# Substitutions in a minibinder against a DUF2158 protein

The target is a DUF2158 domain-containing protein from Gammaproteobacteria.

Target sequence: MIEIGRIGLIESGDEIGCQVKVVNDSENTDGFLILTGKNLRDPKVEAFDGWVENEKELSGYFEESKWVIKWL

Starting binder: NEIERLFEELIPPERLQGLVVLRDRDGRYLQVVKAPVRRPVDEAELAARIAEGAEDVSVRRKDNYVIIRARTTAENLEAVARRIARAVAAQ

The two are predicted to dock like this:
């Protein structure tokens, strides 16, 4: 289950060992942002972004990444 | 960032409803623009006007706006941004 707005730890799949956070971007692009990086709470630590248009694409993004997430 | 400022300079504020410019984990850039539409939009034709230099372009019409999504290398980022801006401003 994807926990919107919550930081998770990637335990398996692409970018294992990184954190992930899904941000609802509905007020801007009507989509979702997917942030990944070693420490998402620290703005000095490099993070990468994805964007998906809806919840179906969000689920697909997680499936394609092969993620197993521990939500913190 | 410089590309977000470019969009804001080239697109009248009333036509730029939403904007993100992102760098993905492969070093590519994703540009997503939300813009109002007043007339029917040929999504394929609009995508074709933007496509040169882009790796992936999609245009999706919602009720009263479009979402334009384009993925580029860093080298092509500004050129594709300018094509998006022109397409949106012309609507």
């Amino acid at each position: 289950m994807i926990e919107i707005g919550r930081i998770g730890l990637i335990e398996s799949g692409d970018e294992i060992g990184c954190q992930v956070k899904v941000v609802n971007d509905s007020e801007n692009t009507d989509g979702f942002l997917i942030l990944t990086g070693k420490n998402l709470r620290d703005p000095k630590v490099e993070a990468f972004d994805g964007w998906v248009e809806n919840e179906k694409e969000l689920s697909g993004y997680f499936e394609e990444s092969k993620w197993v997430i521990k939500w913190l | 960032n410089e590309i977000e400022r470019l969009f804001e300079e080239l697109i009248p504020p009333e036509r730029l409803q939403g904007l993100v410019v992102l760098r993905d984990r492969d070093g590519r850039y994703l540009q997503v623009v939300k813009a109002p539409v007043r007339r029917p939009v040929d999504e394929a034709e609009l995508a074709a006007r933007i496509a040169e230099g882009a790796e992936d372009v999609s245009v999706r019409r919602k009720d009263n706006y479009v979402i334009i999504r384009a993925r580029t290398t860093a080298e092509n980022l500004e050129a594709v941004a300018r094509r998006i801006a022109r397409a949106v401003a012309a609507q």

All structures and binding changes here come from a computer model's assessment of each interface, not from measurement.

## Arginine 25 to alanine, lysine 62 to arginine

The binder's loop residue Arg25 forms salt bridges with target Asp14 and Glu15, packs against Phe48 and hydrogen-bonds to Ser65, while its Lys62 pairs with target Glu53. How does this mutant compare with the reference, meaning the best design so far?

Prediction: It underperforms in silico. Ala25 keeps only Phe48, and Arg62 hardly reaches Glu53. The lost polar contacts probably explain the drop.

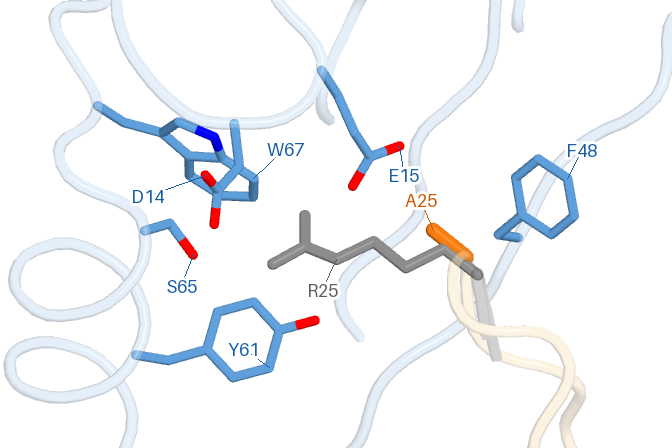
Arginine 25 to alanine near target Asp14, Glu15 and Phe48, with the old side chain gray, the new orange and target residues blue. The close-ups each come from a single predicted structure, whose polar contacts are dashed; the description keeps to bonds found in a majority of the models.

## Leucine 22 to phenylalanine, lysine 34 to histidine

Leu22, on the binder's first strand, rests against target Leu33, Asp49, Gly50 and Trp51. Its second-strand Lys34 pairs with target Asp30. What happens when both become rings?

Prediction: The mutant underperforms badly in silico, with no reliable placement on the target. Histidine, shorter than lysine and mostly neutral, may serve Asp30 poorly.

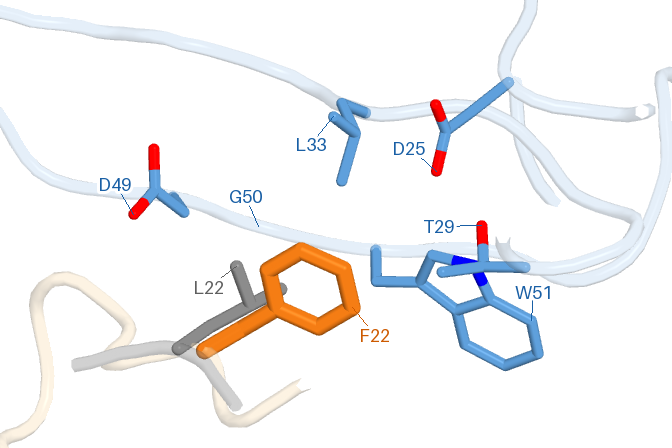
Leucine 22 to phenylalanine near target Leu33, Asp49 and Trp51.

## Aspartate 24 to arginine, arginine 25 to aspartate

Binder Asp24 only grazes target Phe48 and Asp49, whereas Arg25 engages Asp14 and Glu15. Can the two trade charges?

Prediction: The swap underperforms in silico, and its binding arrangement is uncertain. Asp25 would plausibly be repelled by the target's two carboxylates.

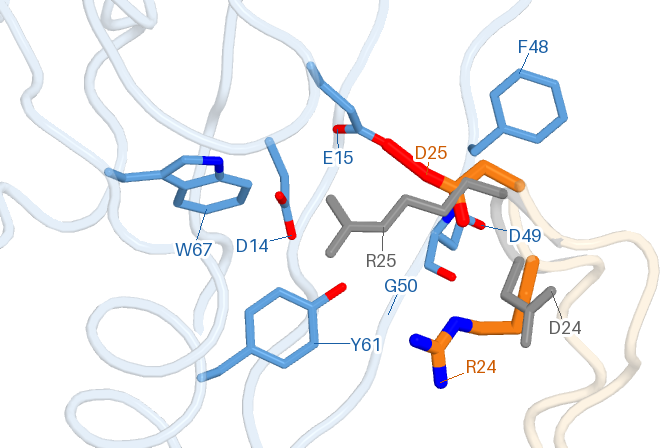
Arginine 25 to aspartate and aspartate 24 to arginine near target Asp14, Glu15 and Phe48.

## Arginine 25 to glutamine, leucine 30 to alanine

Binder Arg25 bridges to target Asp14 and Glu15, and second-strand Leu30 leans on target Trp51. How do smaller, neutral residues fare?

Prediction: The mutant matches the reference in silico. Ala30 loses Trp51, but Gln25 hydrogen-bonds to Glu15 and still meets Phe48, and binder Arg23 gains a backbone hydrogen bond to Asp49. A long hydrogen-bond donor apparently can suffice at 25.

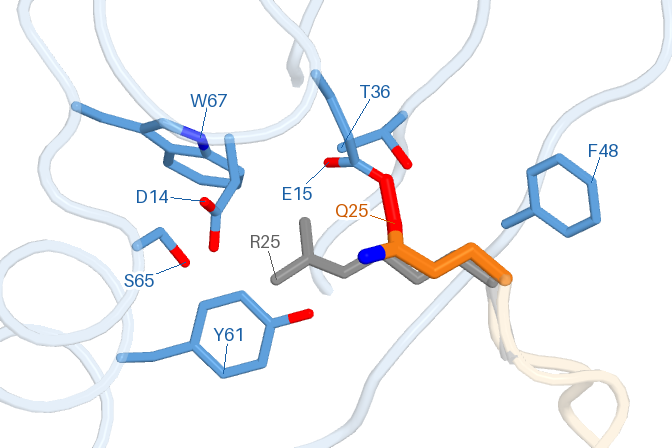
Arginine 25 to glutamine near target Asp14, Glu15 and Phe48.

## Glutamine 17 to serine, tyrosine 65 to asparagine

Binder Gln17 skims target Asn28, while fourth-strand Tyr65 packs against and hydrogen-bonds to target Asp30. What does shortening both do?

Prediction: Little changes in silico. Ser17 stays marginal and Asn65 loses Asp30. Binder Lys34 and Lys62 may compensate with new hydrogen bonds to the target backbone at Asn28 and Asp30, respectively.

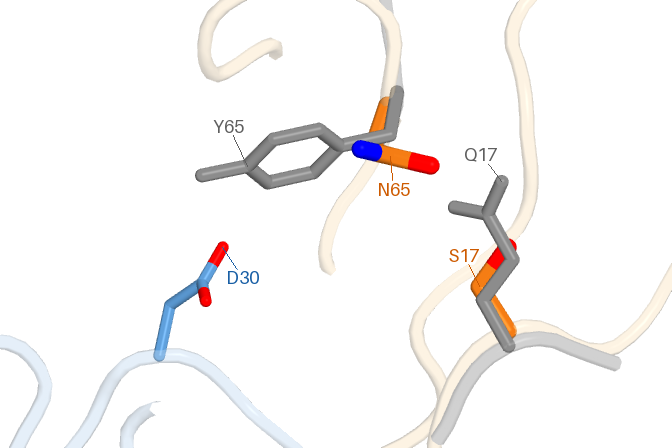
Tyrosine 65 to asparagine and glutamine 17 to serine, with target Asp30.

## Lysine 62 to glutamine, isoleucine 67 to leucine

The binder's third-strand Lys62 pairs with target Glu53, and its fourth-strand Ile67 touches target Trp51. How much do these contacts matter?

Prediction: The mutant performs on a par with the reference in silico. Gln62 scarcely meets Glu53, and Leu67 shifts from Trp51 to Glu53. The salt bridge from 62 seems dispensable.

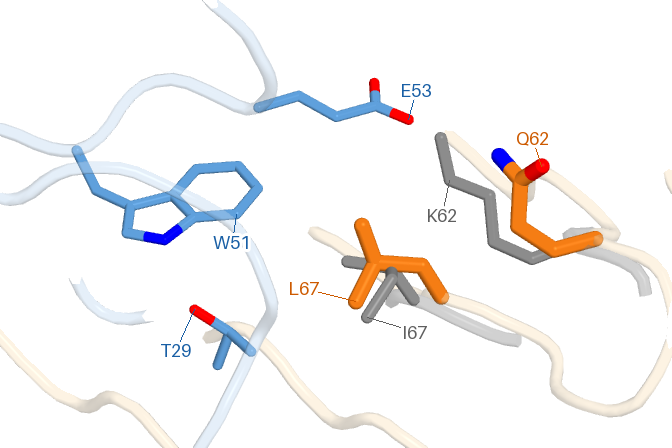
Isoleucine 67 to leucine and lysine 62 to glutamine near target Trp51 and Glu53.

## Valine 32 to tyrosine, arginine 69 to histidine

Binder Val32, on the second strand, sits against target Thr29 and Trp51. Its fourth-strand Arg69 lies on Trp51 and pairs with Glu57. How do rings suit these positions?

Prediction: In silico, this mutant underperforms by a wide margin and has no dependable pose. Tyrosine may be too bulky for valine's space, though His69 could contribute.

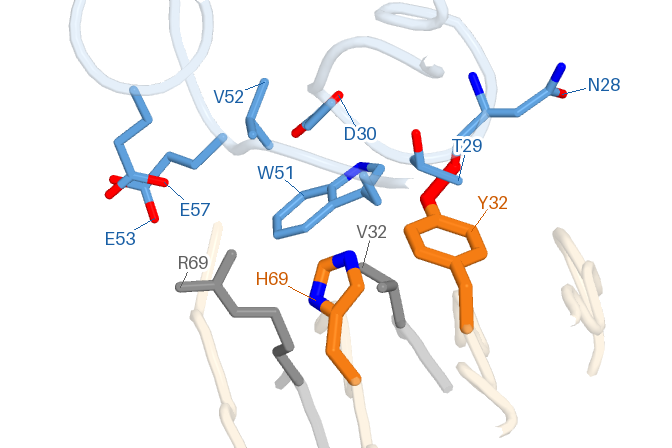
Valine 32 to tyrosine and arginine 69 to histidine near target Thr29, Trp51 and Glu57.

## Leucine 22 to tyrosine, leucine 30 to tyrosine

Both binder leucines contact target Trp51, and Leu22 also meets Leu33, Asp49 and Gly50. What follows from two tyrosines?

Prediction: They roughly tie with the reference in silico. Tyr22 keeps all but Leu33, while Tyr30 makes no lasting contact. A ring can fit at 22, which suggests that His34 was the greater problem in the phenylalanine mutant.

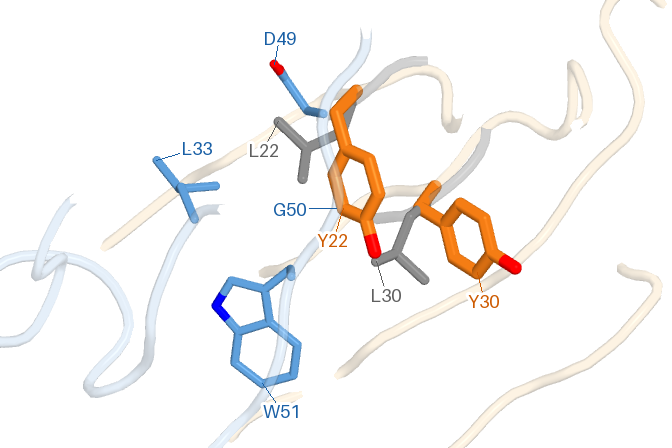
Leucines 22 and 30 to tyrosine near target Asp49, Gly50 and Trp51.

## Valine 32 to tyrosine, lysine 34 to asparagine

Binder Val32 touches target Thr29 and Trp51, and Lys34 pairs with Asp30. How does this combination fare?

Prediction: It underperforms in silico, leaving the complex poorly defined. Crowding at 32 and lost charge at 34 both fit earlier results, but cannot be separated.

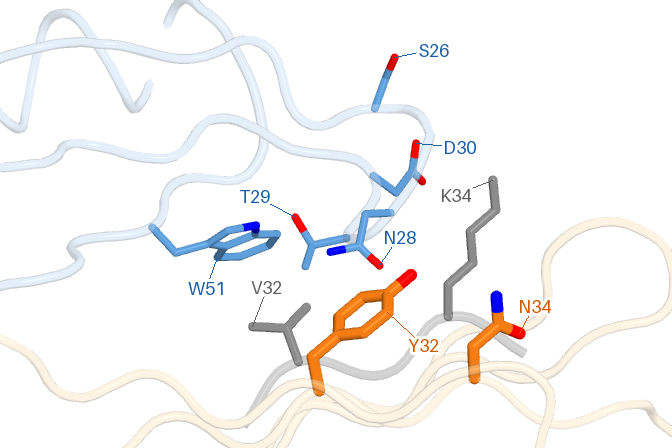
Valine 32 to tyrosine and lysine 34 to asparagine near target Thr29, Asp30 and Trp51.

## Arginine 49 to glutamate, tyrosine 65 to arginine

Arg49, in the binder's second helix, has no stable target contact, while Tyr65 hydrogen-bonds to target Asp30. What do these charge changes bring?

Prediction: The mutant outperforms the reference in silico and replaces it. Glu49 stays off the target, Arg65 only brushes Asp30, and binder Lys34 gains a hydrogen bond to the Asn28 backbone. Positive charge near Asp30 may help, but the contacts leave the gain largely unexplained.

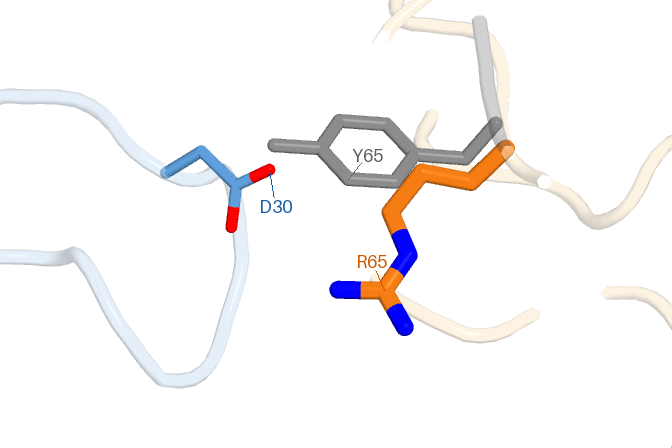
Tyrosine 65 to arginine beside target Asp30.

## Leucine 22 to lysine, arginine 61 to proline

In the new reference, binder Leu22 contacts target Leu33 and Asp49, while third-strand Arg61 makes no consistent contact. What is the effect of replacing both?

Prediction: This mutant strongly outperforms in silico and becomes the reference. Lys22 lies against Asp49, and Pro61 remains clear of the target. Binder Val20 moves from Thr29 to Leu33, Arg23 gains Phe48, Lys34 gains Thr29, and Arg69 loses Glu57. Lysine may suit the acidic surroundings, or proline may subtly reshape the binder.

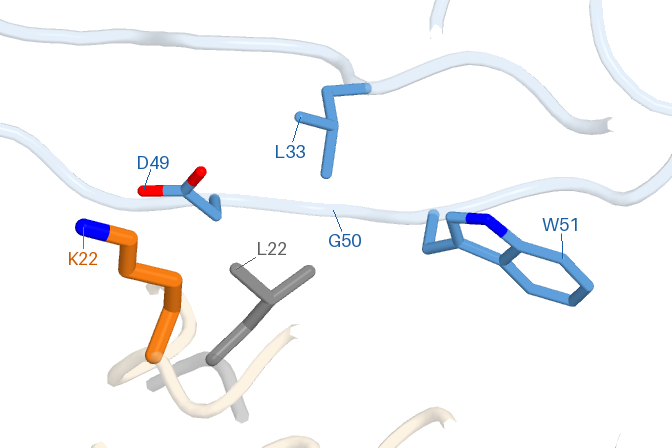
Leucine 22 to lysine near target Leu33 and Asp49.

## Leucine 19 to methionine, lysine 22 to arginine

The backbone of binder Leu19 hydrogen-bonds to target Asn28, and Lys22 lies against Asp49. How do these conservative substitutions compare?

Prediction: They underperform in silico. Met19 keeps the backbone bond, Arg22 adds a salt bridge to Asp49, and binder Val20 regains Thr29. These contacts do not explain the decline; an extra salt bridge is no guarantee of improvement.

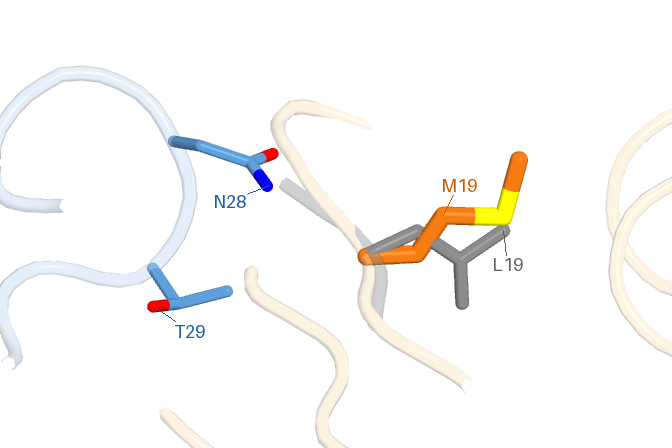
Leucine 19 to methionine near target Asn28 and Thr29.

## Lysine 34 to arginine, arginine 69 to lysine

Binder Lys34 reaches target Asn28, Thr29 and Asp30, and Arg69 rests on Trp51. What happens when they exchange identities?

Prediction: The exchange outperforms in silico and is carried forward as the reference. Lys69 retains Trp51. Arg34 keeps Thr29 and Asp30 while hydrogen-bonding to the backbone of Ser26, Glu27 and Asn28. Its guanidinium group offers several donors, probably suiting the carbonyls at this helix end.

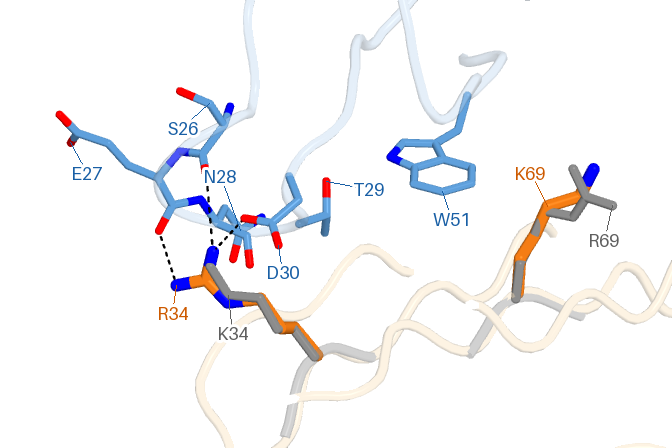
Lysine 34 to arginine and arginine 69 to lysine near target Ser26 to Asp30 and Trp51.

## Arginine 25 to valine, arginine 34 to methionine

Binder Arg25 engages target Asp14, Glu15, Phe48, Tyr61 and Ser65, while Arg34 spans Ser26 to Asp30. Can hydrophobic residues take their places?

Prediction: The mutant underperforms severely in silico, with no trustworthy docking arrangement. Neither new side chain can donate hydrogen bonds, so two polar anchors are probably lost together.

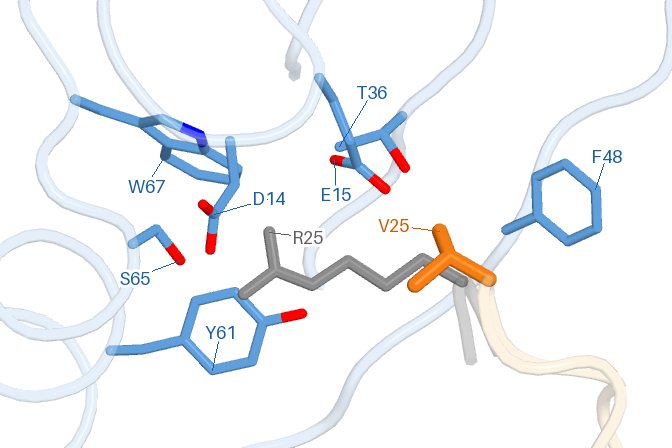
Arginine 25 to valine near target Asp14, Glu15 and Phe48.

## Glutamine 17 to serine, lysine 69 to phenylalanine

Binder Gln17 lightly touches target Asn28, and Lys69 lies on Trp51. How do a smaller residue and an aromatic one fare?

Prediction: The mutant draws level in silico. Ser17 remains peripheral and Phe69 keeps Trp51, while binder Val20 and Lys62 pick up Thr29 and Asp30, respectively. Position 69 appears to need packing more than charge.

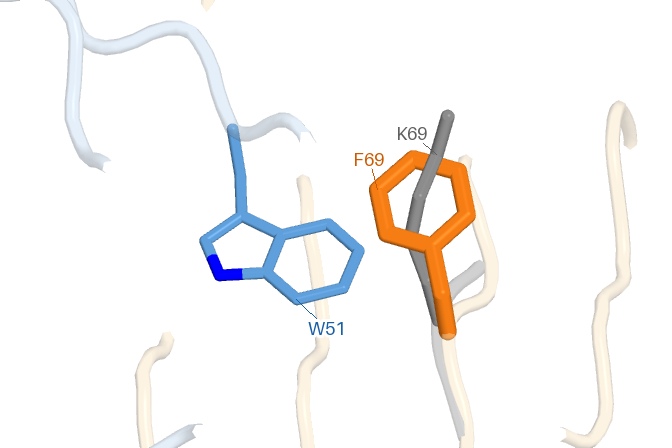
Lysine 69 to phenylalanine beside target Trp51.

## Aspartate 24 to glutamate, arginine 34 to lysine

Binder Asp24 grazes target Phe48 and Asp49, and Arg34 bonds to three target backbone positions as well as Asp30. What changes if both charges are preserved?

Prediction: In silico, the mutant underperforms. Glu24 stays marginal, and binder Leu30 loses target Gly50. Lys34 keeps Asp30 but only one backbone partner, Asn28, which supports a preference for arginine without isolating it.

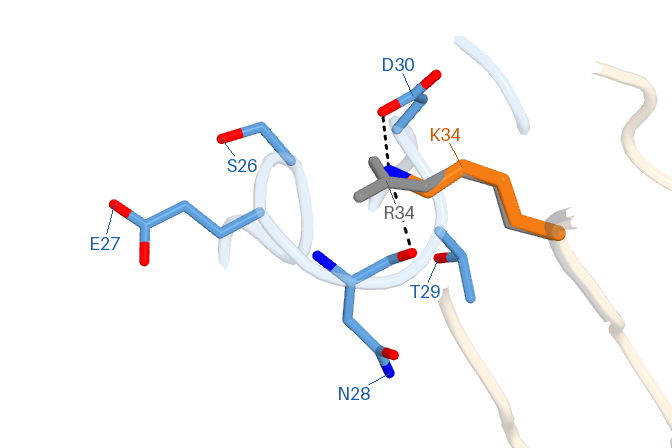
Arginine 34 to lysine near target Ser26 to Asp30.

## Glutamine 17 to proline, isoleucine 67 to methionine

First-strand Gln17 of the binder skims target Asn28, while Ile67 contacts Asp30 and Trp51. How does this pair of substitutions perform?

Prediction: It underperforms heavily in silico, and its position on the target is unresolved. Proline, lacking a backbone NH, may disturb the strand in a way serine does not, though methionine could also pack poorly.

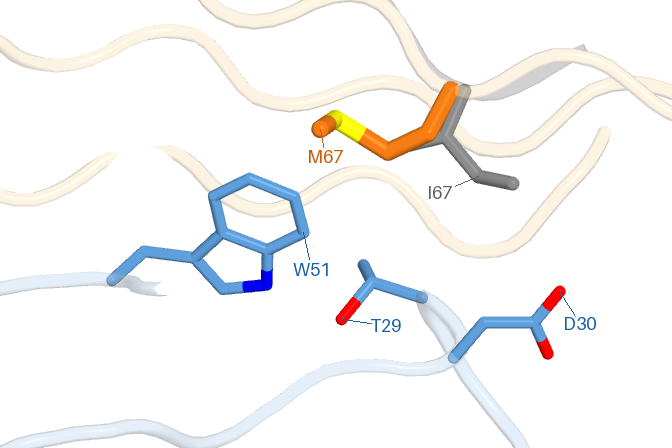
Isoleucine 67 to methionine, overlaid on the earlier design's pose, near target Thr29, Asp30 and Trp51.

## The final design

The best design carries leucine 22 to lysine, lysine 34 to arginine, arginine 49 to glutamate, arginine 61 to proline, tyrosine 65 to arginine and arginine 69 to lysine. It far outperforms the starting binder in silico, with a confidently modelled interface.

Final binder: NEIERLFEELIPPERLQGLVVKRDRDGRYLQVVRAPVRRPVDEAELAAEIAEGAEDVSVRPKDNRVIIKARTTAENLEAVARRIARAVAAQ

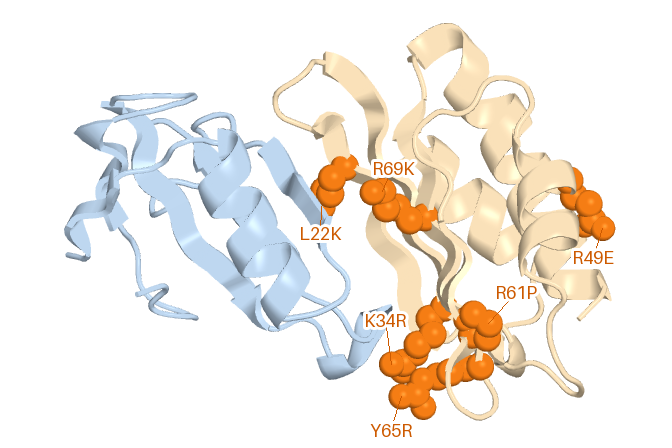
The final complex, with the target pale blue, the binder pale orange and substituted side chains as orange spheres.

## What this target wants

The predictions favor a binder sheet that covers target Trp51 and presents long, positive side chains to the acidic residues around it. Binder Arg34 engages the Ser26 to Asp30 stretch, with Arg65 also pairing with Asp30. Position 25 suits arginine, or glutamine, facing Glu15 and Phe48. Lys22 lies against Asp49, while Arg23 and Arg60 pair with Glu46 and Glu53. Backbone hydrogen bonds tie binder Leu19 to Asn28 and Arg23 to Asp49.

Against Trp51, the predictions favor compact valine at 32, isoleucine or leucine at 67, and lysine or phenylalanine at 69, while position 30 is permissive. They argue against tyrosine at 32, uncharged residues at 34, acidic or small hydrophobic residues at 25, and possibly proline at 17. Because every substitution is tested with a partner, these preferences remain inferences.